# Reading a nanobody interface through its variants

The target is a transcriptional regulator from *Aeromonas*.

Target sequence: MTAQPTHINLLNHHAAKRLRQLREQLDLSRPKFADLLGIPPTTLKNYELGYREIGGGLLLLIANHPTLNQYSQWLLTGIATPEVQP

Starting nanobody, numbered sequentially rather than by an antibody scheme: QVQLVETGGGLVQPGGSLRLSCTASGFAVRFWAMNWVRQAPGKGLEWLSRISAVLGITKYADSVKGRFTISRDNAKNTLYLQMNSLQPDDTAVYFCARLYYAGGVSPSEFDSWGQGTQVTVSS

Predicted structure:
Amino acid sequence: MTAQPTHINLLNHHAAKRLRQLREQLDLSRPKFADLLGIPPTTLKNYELGYREIGGGLLLLIANHPTLNQYSQWLLTGIATPEVQP
Amino acid sequence: QVQLVETGGGLVQPGGSLRLSCTASGFAVRFWAMNWVRQAPGKGLEWLSRISAVLGITKYADSVKGRFTISRDNAKNTLYLQMNSLQPDDTAVYFCARLYYAGGVSPSEFDSWGQGTQVTVSS
Repeated sequence: MTAQPTHINLLNHHAAKRLRQLREQLDLSRPKFADLLGIPPTTLKNYELGYREIGGGLLLLIANHPTLNQYSQWLLTGIATPEVQP
Repeated sequence: QVQLVETGGGLVQPGGSLRLSCTASGFAVRFWAMNWVRQAPGKGLEWLSRISAVLGITKYADSVKGRFTISRDNAKNTLYLQMNSLQPDDTAVYFCARLYYAGGVSPSEFDSWGQGTQVTVSS
């Protein structure tokens, strides 16, 4: 049984899809991406599939990640990073 | 606006080498999985190689593994394909493509393409 999406549910749906897309851009399996993020693989699976709303902890891990921080705006909003950076 | 421009194609003898370039504008190549695909006359698109965002993990189709090398220069915002030991079967138009969607290697899942560069391998 599904409820009508709320605005936050819709935002989470899109963020979960972008989280999966980030993993695929990096060419990592779900277990390897979970290791990179420092979270359990089952937690990452639940975020990607929308079974669990993306938590602030994951967002903080990405925003402070030495190699992934530049994806933070895109993950949250869908807005891609700016043009070529030095 | 995203643009990709392939260069470096030409006529080459069997056993020869070419290096293709793909210069991107409107986005930074380091943040996106980038791919080479080709289309031989009268055939469908064939995926050849991918380099992953950030980490630079490379993958190759079996048909080109060991002969082709994908690389990128993030400072020049340019993707390369070094092609060695070329054979007549490598004759095709070569495209670079940005992977926007999940992990498929199907060309129908790429969201941006270059115009292509012709490679012809013949005696």

Every structure and every effect on binding described here is computed, not measured.

## 1. A28T

The binder's Ala28, in CDR1, grazes target Glu83 and Gln85. Does A28T make a better binder, a worse one, or an equivalent one?

The prediction is a roughly equivalent one, so the starting nanobody remains the working design. Thr28 brushes target Glu83, Val84 and Pro86, and exchanging one set of light contacts for another probably changes little.

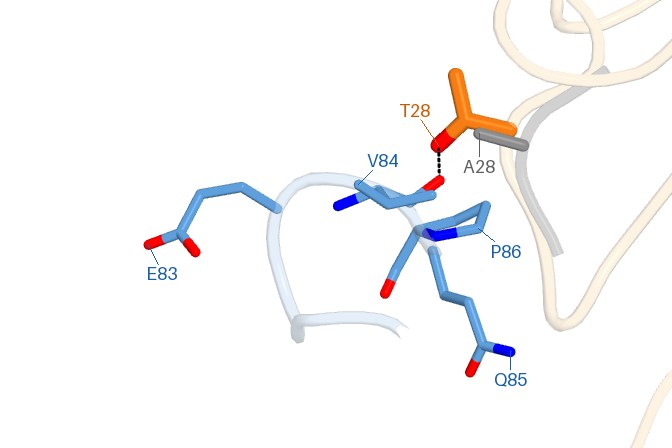
A28T beside target Glu83, Val84, Gln85 and Pro86, with the old side chain gray, the new one orange and target residues blue. Throughout, dashed lines are the polar contacts of just the one model drawn; the text counts only contacts that most of the models share.

## 2. Y101G

In CDR3, the binder's Tyr101 rests against target Gln21. Does the Y101G variant lose or gain affinity?

It gains predicted affinity and becomes the working design. Gly101 makes only light contact with target Glu24 and Gln25, so new packing does not explain the gain. Removing the bulky ring, or allowing backbone angles that favor glycine, may let the loop settle more comfortably against this target helix.

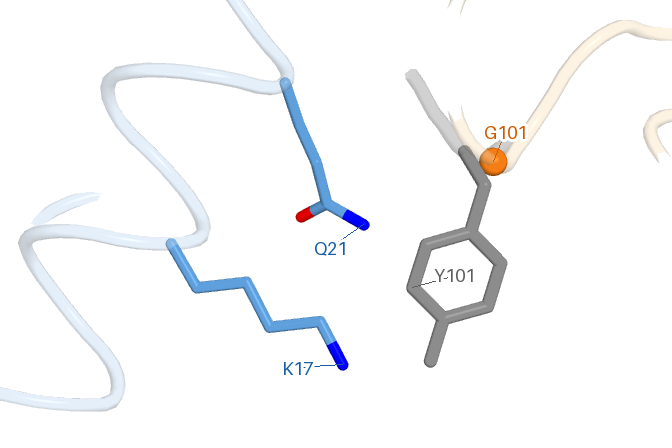
Y101G with target Lys17 and Gln21.

## 3. W32Y

The binder's Trp32, in CDR1, only skims target Gln25 and Val84. Does W32Y weaken binding?

Yes, predicted binding falls sharply, and Trp32 stays. The variant cannot be placed reliably on the target, so its contacts are unknown. The faint original contacts do not account for so large a loss, but one aromatic residue evidently need not stand in for another.

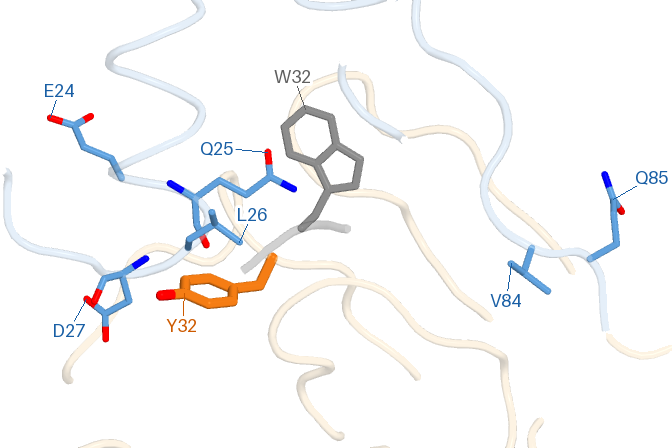
W32Y with target Glu24 through Asp27, Val84 and Gln85.

## 4. L99T

The backbone of binder Leu99, in CDR3, forms a hydrogen bond with target Gln25. How does L99T alter the way the binder recognizes the target?

Modelled recognition becomes far worse, and the replacement is dropped. No dependable bound arrangement emerges. Threonine offers the same backbone groups, but its polar side chain branches close to the main chain and may disturb the loop shape that presents them.

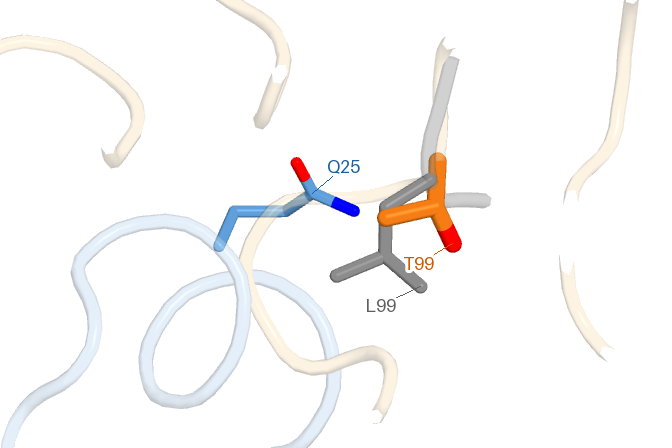
L99T laid onto the working design's pose, near target Gln25.

## 5. R30N

The binder's Arg30, in CDR1, makes glancing contact with target Tyr71. Is R30N likely to strengthen binding?

Yes, stronger binding is predicted, and this variant becomes the working design. Asn30 still only grazes Tyr71, and the new contacts appear elsewhere. Binder Phe31 now meets target Ala80, binder Trp32 lies against target Trp74, and binder Arg50 hydrogen-bonds to the backbone of target Glu24. The shorter, neutral side chain may help indirectly, by letting CDR1 seat its aromatic rings.

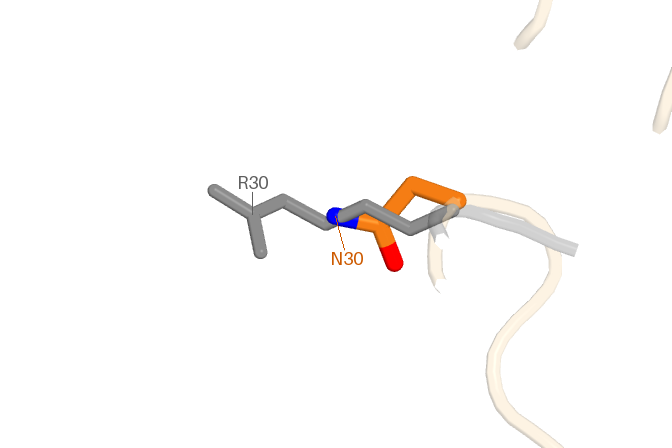
R30N, with no target residue close enough to be drawn.

## 6. A28T

With Gly101 and Asn30 in place, binder Ala28 lightly touches target Glu83. Could A28T now cost the binder some of its grip?

Yes, the predicted grip loosens greatly, so Ala28 is kept. Thr28 brushes target Val84 instead. Binder Trp32 leaves target Gln25 and Trp74 for Ala80, binder Phe31 picks up Trp74, and binder Val54 loses target Thr67. A replacement that was neutral earlier now seems to upset the seating of CDR1, suggesting that its effect depends on the surrounding sequence.

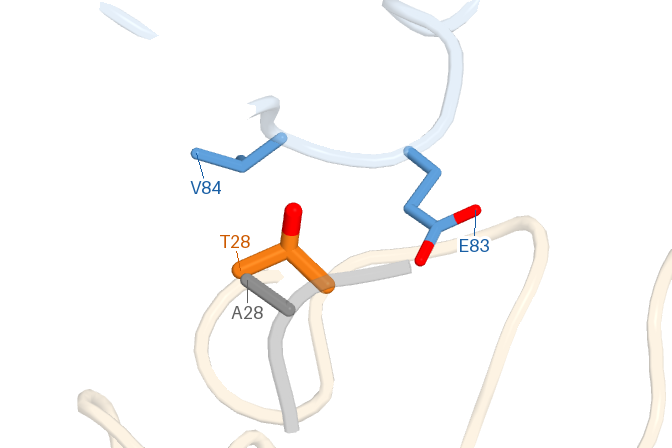
A28T with target Glu83 and Val84.

## 7. K59R/E109S

Binder Lys59, in CDR2, lies against target Asp27 and forms a salt bridge with it, while binder Glu109, in CDR3, has no lasting target contact. Is K59R/E109S a better binder, a worse one, or an equivalent one?

It is predicted to be better, and both replacements enter the working design. Arg59 keeps the salt bridge, and Ser109 makes no steady contact either. Binder Arg50 loses its bonds to target Glu24 and Asp27, and binder Ser52 no longer presses on Asp27.

These contacts do not explain the gain. Arginine's broad charged group may suit the aspartate, or removing the negative charge at 109 may help, but neither replacement can be credited alone.

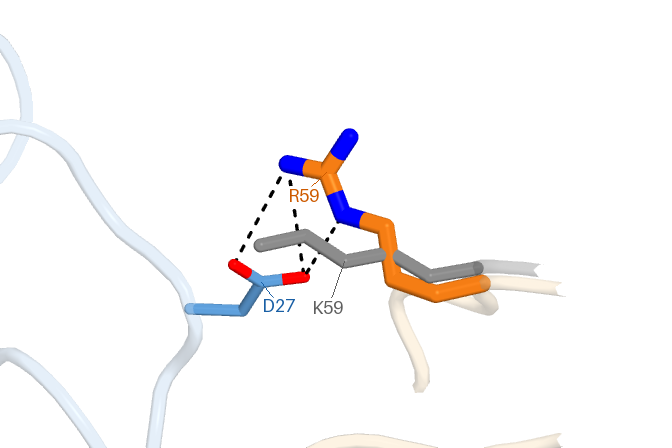
K59R with target Asp27.

## 8. A33Y/Y100S

Binder Ala33, in CDR1, hydrogen-bonds through its backbone to target Gln25. Binder Tyr100, in CDR3, skims target Gln25, Trp74 and Gly78. Does A33Y/Y100S lose or gain affinity relative to the working design?

It loses a great deal of predicted affinity and is set aside. Its position on the target is uncertain. A large ring at 33 could crowd the area around Gln25, and losing the ring at 100 could leave CDR3 less supported, but the two effects cannot be separated.

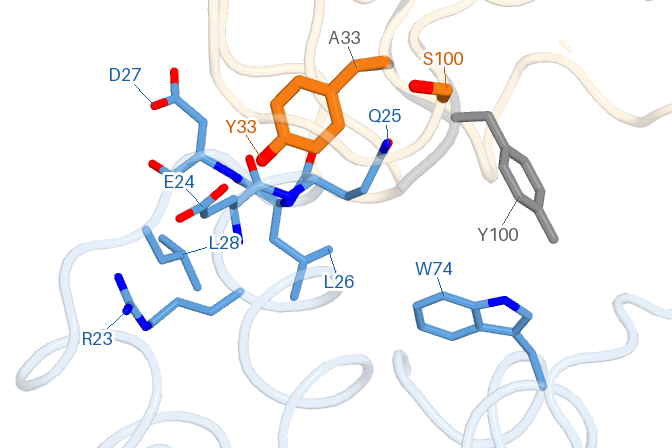
A33Y/Y100S laid onto the working design's pose, with target Arg23 through Leu28 and Trp74.

## 9. L55V/I57T

In CDR2, binder Leu55 nestles against target Leu26 and Leu28, and binder Ile57 leans on target Asp27. Does L55V/I57T weaken binding?

Yes, computed binding is much weaker, and neither replacement is kept. Thr57 still meets Asp27, but Val55 hardly reaches Leu26 and misses Leu28. Binder Val54 shifts from target Thr67 to Leu26, and binder Ala28 loses target Glu83, although binder Gly103 gains a backbone hydrogen bond to target Glu24. Valine may be too short to cover the hydrophobic leucines, though the threonine could also contribute to the loss.

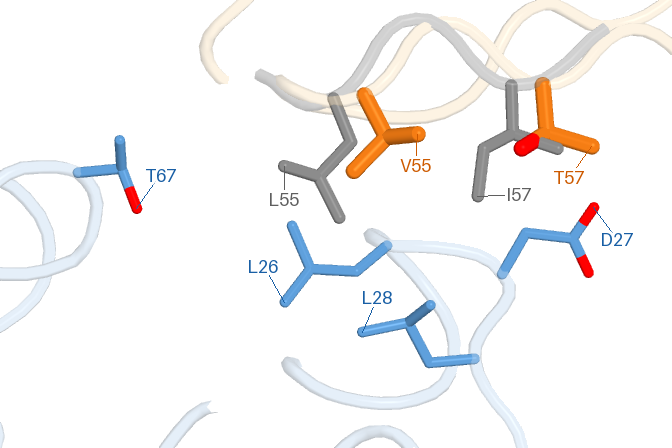
L55V/I57T with target Leu26, Asp27, Leu28 and Thr67.

## 10. A102S

Binder Ala102, in CDR3, sits against target Gln21. How does A102S alter recognition of the target?

Predicted recognition is essentially unchanged, and the working design keeps alanine. Ser102 hydrogen-bonds to target Glu24 in place of the Gln21 contact, while binder Ala28 loses its packing against target Glu83. A new hydrogen bond need not be a net gain, since both partners give up bonds to water to form it.

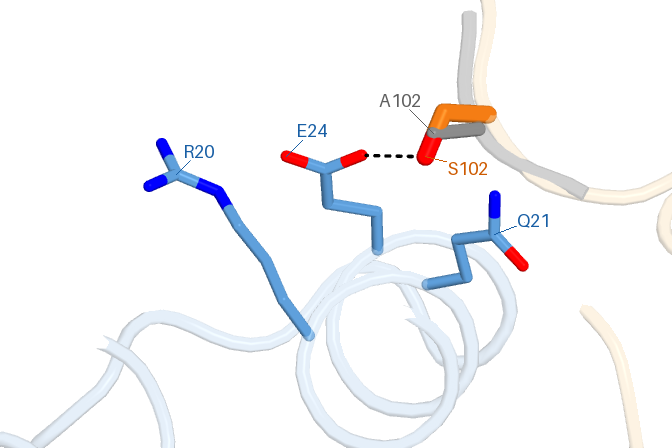
A102S with target Arg20, Gln21 and Glu24.

## 11. R50Q/S52D

In CDR2, binder Arg50 now only grazes target Asp27. Binder Ser52 fits against target Leu26 and hydrogen-bonds to its backbone. Is R50Q/S52D likely to strengthen binding?

No, it is expected to weaken binding severely, and the pair is discarded. The variant has no trustworthy placement. Removing a positive charge and adding a negative one near Asp27 plausibly creates repulsion, and aspartate may not reproduce serine's hydrogen bond. Either replacement, or both, could be responsible.

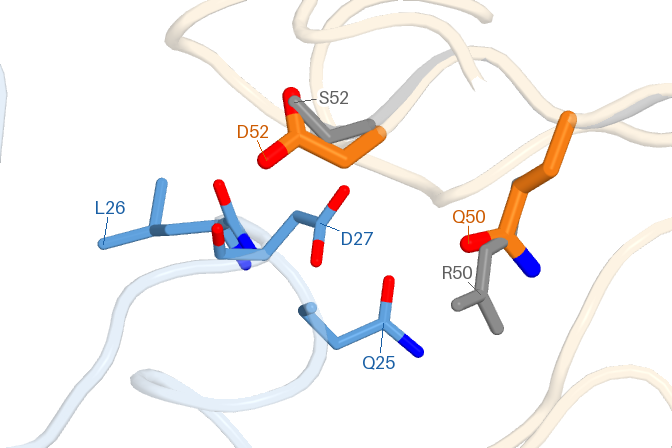
R50Q/S52D laid onto the working design's pose, with target Gln25, Leu26 and Asp27.

## 12. A28T

In the working design, which now carries Arg59 and Ser109, Ala28 sits snugly against target Glu83. Could A28T cost some grip in this setting?

Yes, the modelled grip loosens, and alanine stays. Thr28 only skims target Val84. Binder Trp32 loses its packing with target Gln25, and binder Val54 trades target Thr67 for Leu26. The larger, branched side chain may no longer fit where alanine has settled.

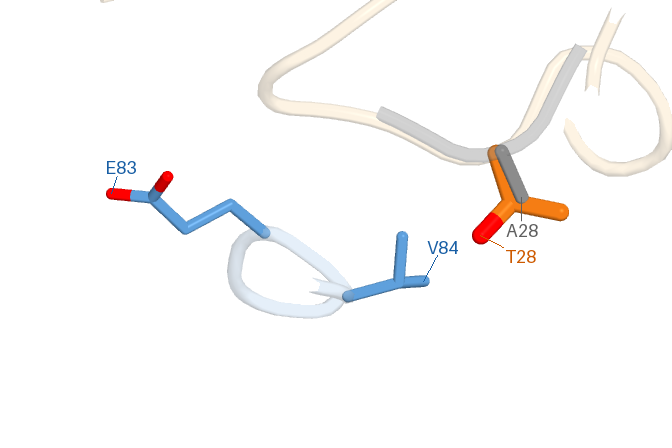
A28T beside target Glu83 and Val84.

## 13. F31N

Binder Phe31, in CDR1, lies against target Gln70, Tyr71 and Ala80, and its backbone hydrogen-bonds to Tyr71. Does F31N give a better, worse or equivalent binder?

The prediction is a far worse one, so Phe31 is retained. No reliable complex is obtained. A small polar amide probably cannot replace the broad nonpolar face that the ring lays over this patch.

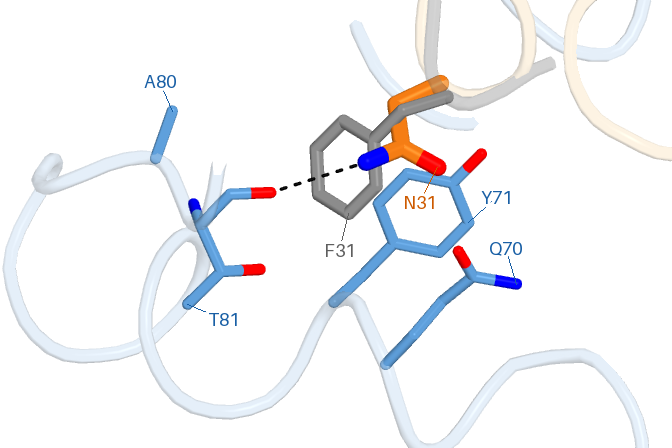
F31N with target Gln70, Tyr71, Ala80 and Thr81.

## 14. R59N

Binder Arg59 forms a salt bridge from CDR2 to target Asp27. Does R59N lose or gain affinity?

Predicted affinity drops steeply, and the working design keeps Arg59. Where the variant would sit is unclear. Lysine and arginine both reach Asp27 with a positive charge, whereas asparagine is short and neutral, so losing the salt bridge is the likely cause.

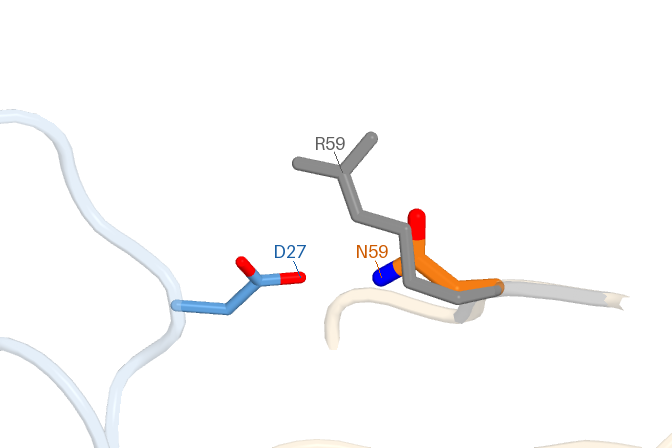
R59N laid onto the working design's pose, near target Asp27.

## 15. W32N/R59K

Binder Trp32 presses against target Gln25 and Trp74, while binder Arg59 pairs with target Asp27. Does W32N/R59K weaken binding?

Yes, modelled binding weakens, and the variant is not carried forward. Asn32 merely brushes Gln25, and binder Phe31 takes up contact with Trp74. Lys59 lies against Asp27 and preserves the salt bridge. Lost tryptophan packing is a plausible cause, though the lysine may share responsibility. Tyrosine at 32 fares worse in its earlier background, so size alone seems not to explain this position.

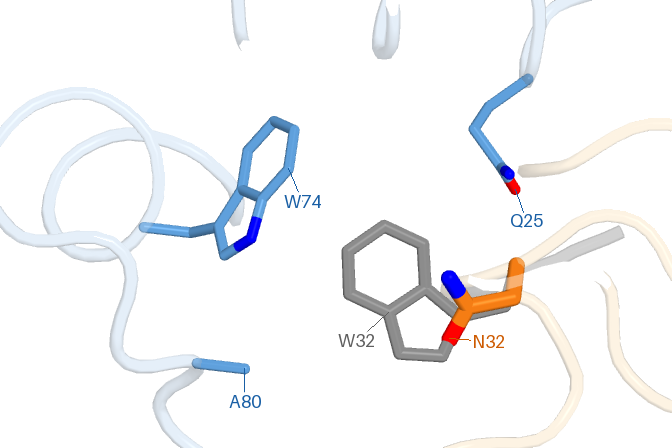
W32N with target Gln25, Trp74 and Ala80.

## 16. N30Q

Binder Asn30, in CDR1, has only a faint contact with target Tyr71. How does N30Q alter recognition?

Predicted recognition worsens greatly, and Asn30 remains. Gln30 has no stable target contact. Binder Trp32, Val54 and Leu55 lose their packing with target Trp74, Thr67 and Leu26, respectively, although Val54 picks up Leu26. Glutamine carries the same amide on a longer arm, and both it and arginine fare worse than asparagine. This suggests that asparagine's particular geometry helps shape the loop.

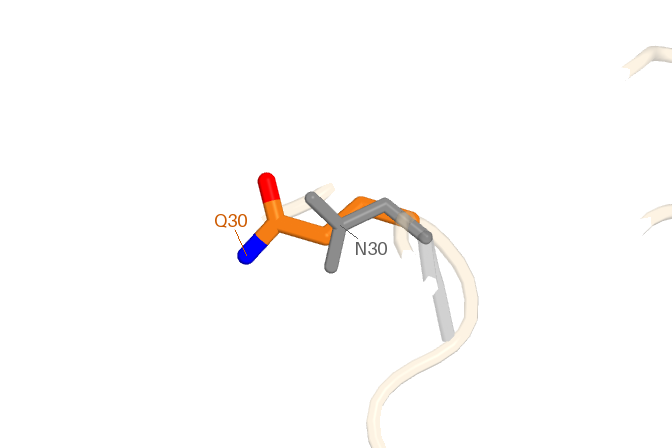
N30Q, with no target residue near enough to be shown.

## 17. A33G

The backbone of binder Ala33, in CDR1, hydrogen-bonds to target Gln25. Is A33G likely to strengthen binding?

No, weaker binding is predicted, and Ala33 is kept. Gly33 preserves the hydrogen bond, but binder Gly101 loses its own bond to Gln25, and binder Ala28 and Val54 lose their packing with target Glu83 and Thr67, respectively. Binder Leu99 gains packing against Gln25, and binder Gly103 gains a backbone bond to target Glu24, apparently without compensating. Alanine's methyl group may steady the loops while taking up little room.

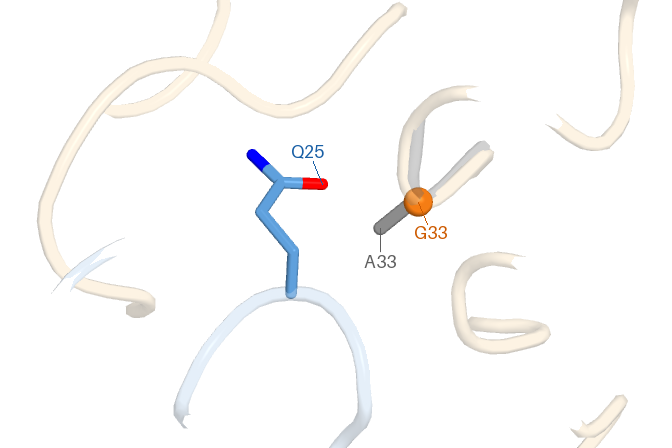
A33G with target Gln25.

## The final design and what the target favors

The best design overall carries R30N/K59R/Y101G/E109S. It is predicted to bind far better than the starting nanobody, and its interface is modelled with confidence.

Final sequence: QVQLVETGGGLVQPGGSLRLSCTASGFAVNFWAMNWVRQAPGKGLEWLSRISAVLGITRYADSVKGRFTISRDNAKNTLYLQMNSLQPDDTAVYFCARLYGAGGVSPSSFDSWGQGTQVTVSS

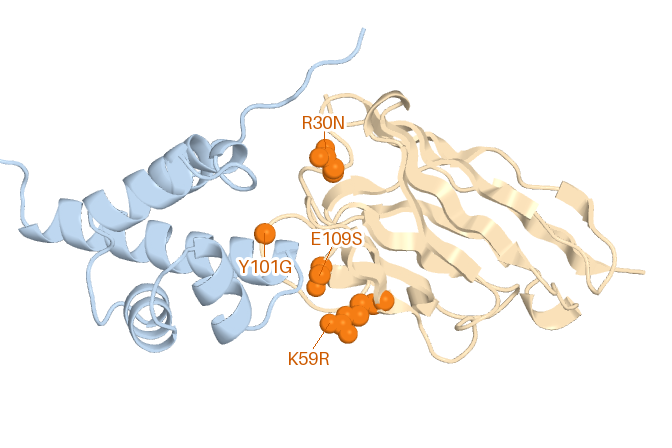
The whole final complex, with the target pale blue, the binder pale orange and the side chains that differ from the start as orange spheres.

The predictions favor a binder that surrounds target Gln25 with backbone hydrogen bonds, here from Ala33, Ala53, Leu99 and Gly101. Side chains in this group seem to matter through loop shape and available room. Alanine is preferred to glycine at 33, leucine to threonine at 99, and glycine to tyrosine at 101.

In CDR1, they favor Phe31 against target Gln70, Tyr71 and Ala80, and Trp32 against target Gln25 and Trp74. A small Ala28 and a short, polar Asn30 appear to keep those rings seated.

In CDR2, they favor a small hydrogen-bonding Ser52 beside target Leu26, and a long, positively charged residue at 59 for target Asp27. Hydrophobic side chains complete this face: Val54 meets target Thr67 and Tyr71, Leu55 covers target Leu26 and Leu28, and Ile57 rests on Asp27. The contact between Val54 and Thr67 disappears in several variants with weaker predicted binding, though it is never tested alone.

The predictions argue against replacing the binder's rings at 31 and 32, lengthening residue 30, or removing the charge at 59. With less certainty, because those replacements come in pairs, they also argue against adding bulk at 33, shortening residue 55, or making the binder more negative near target Asp27.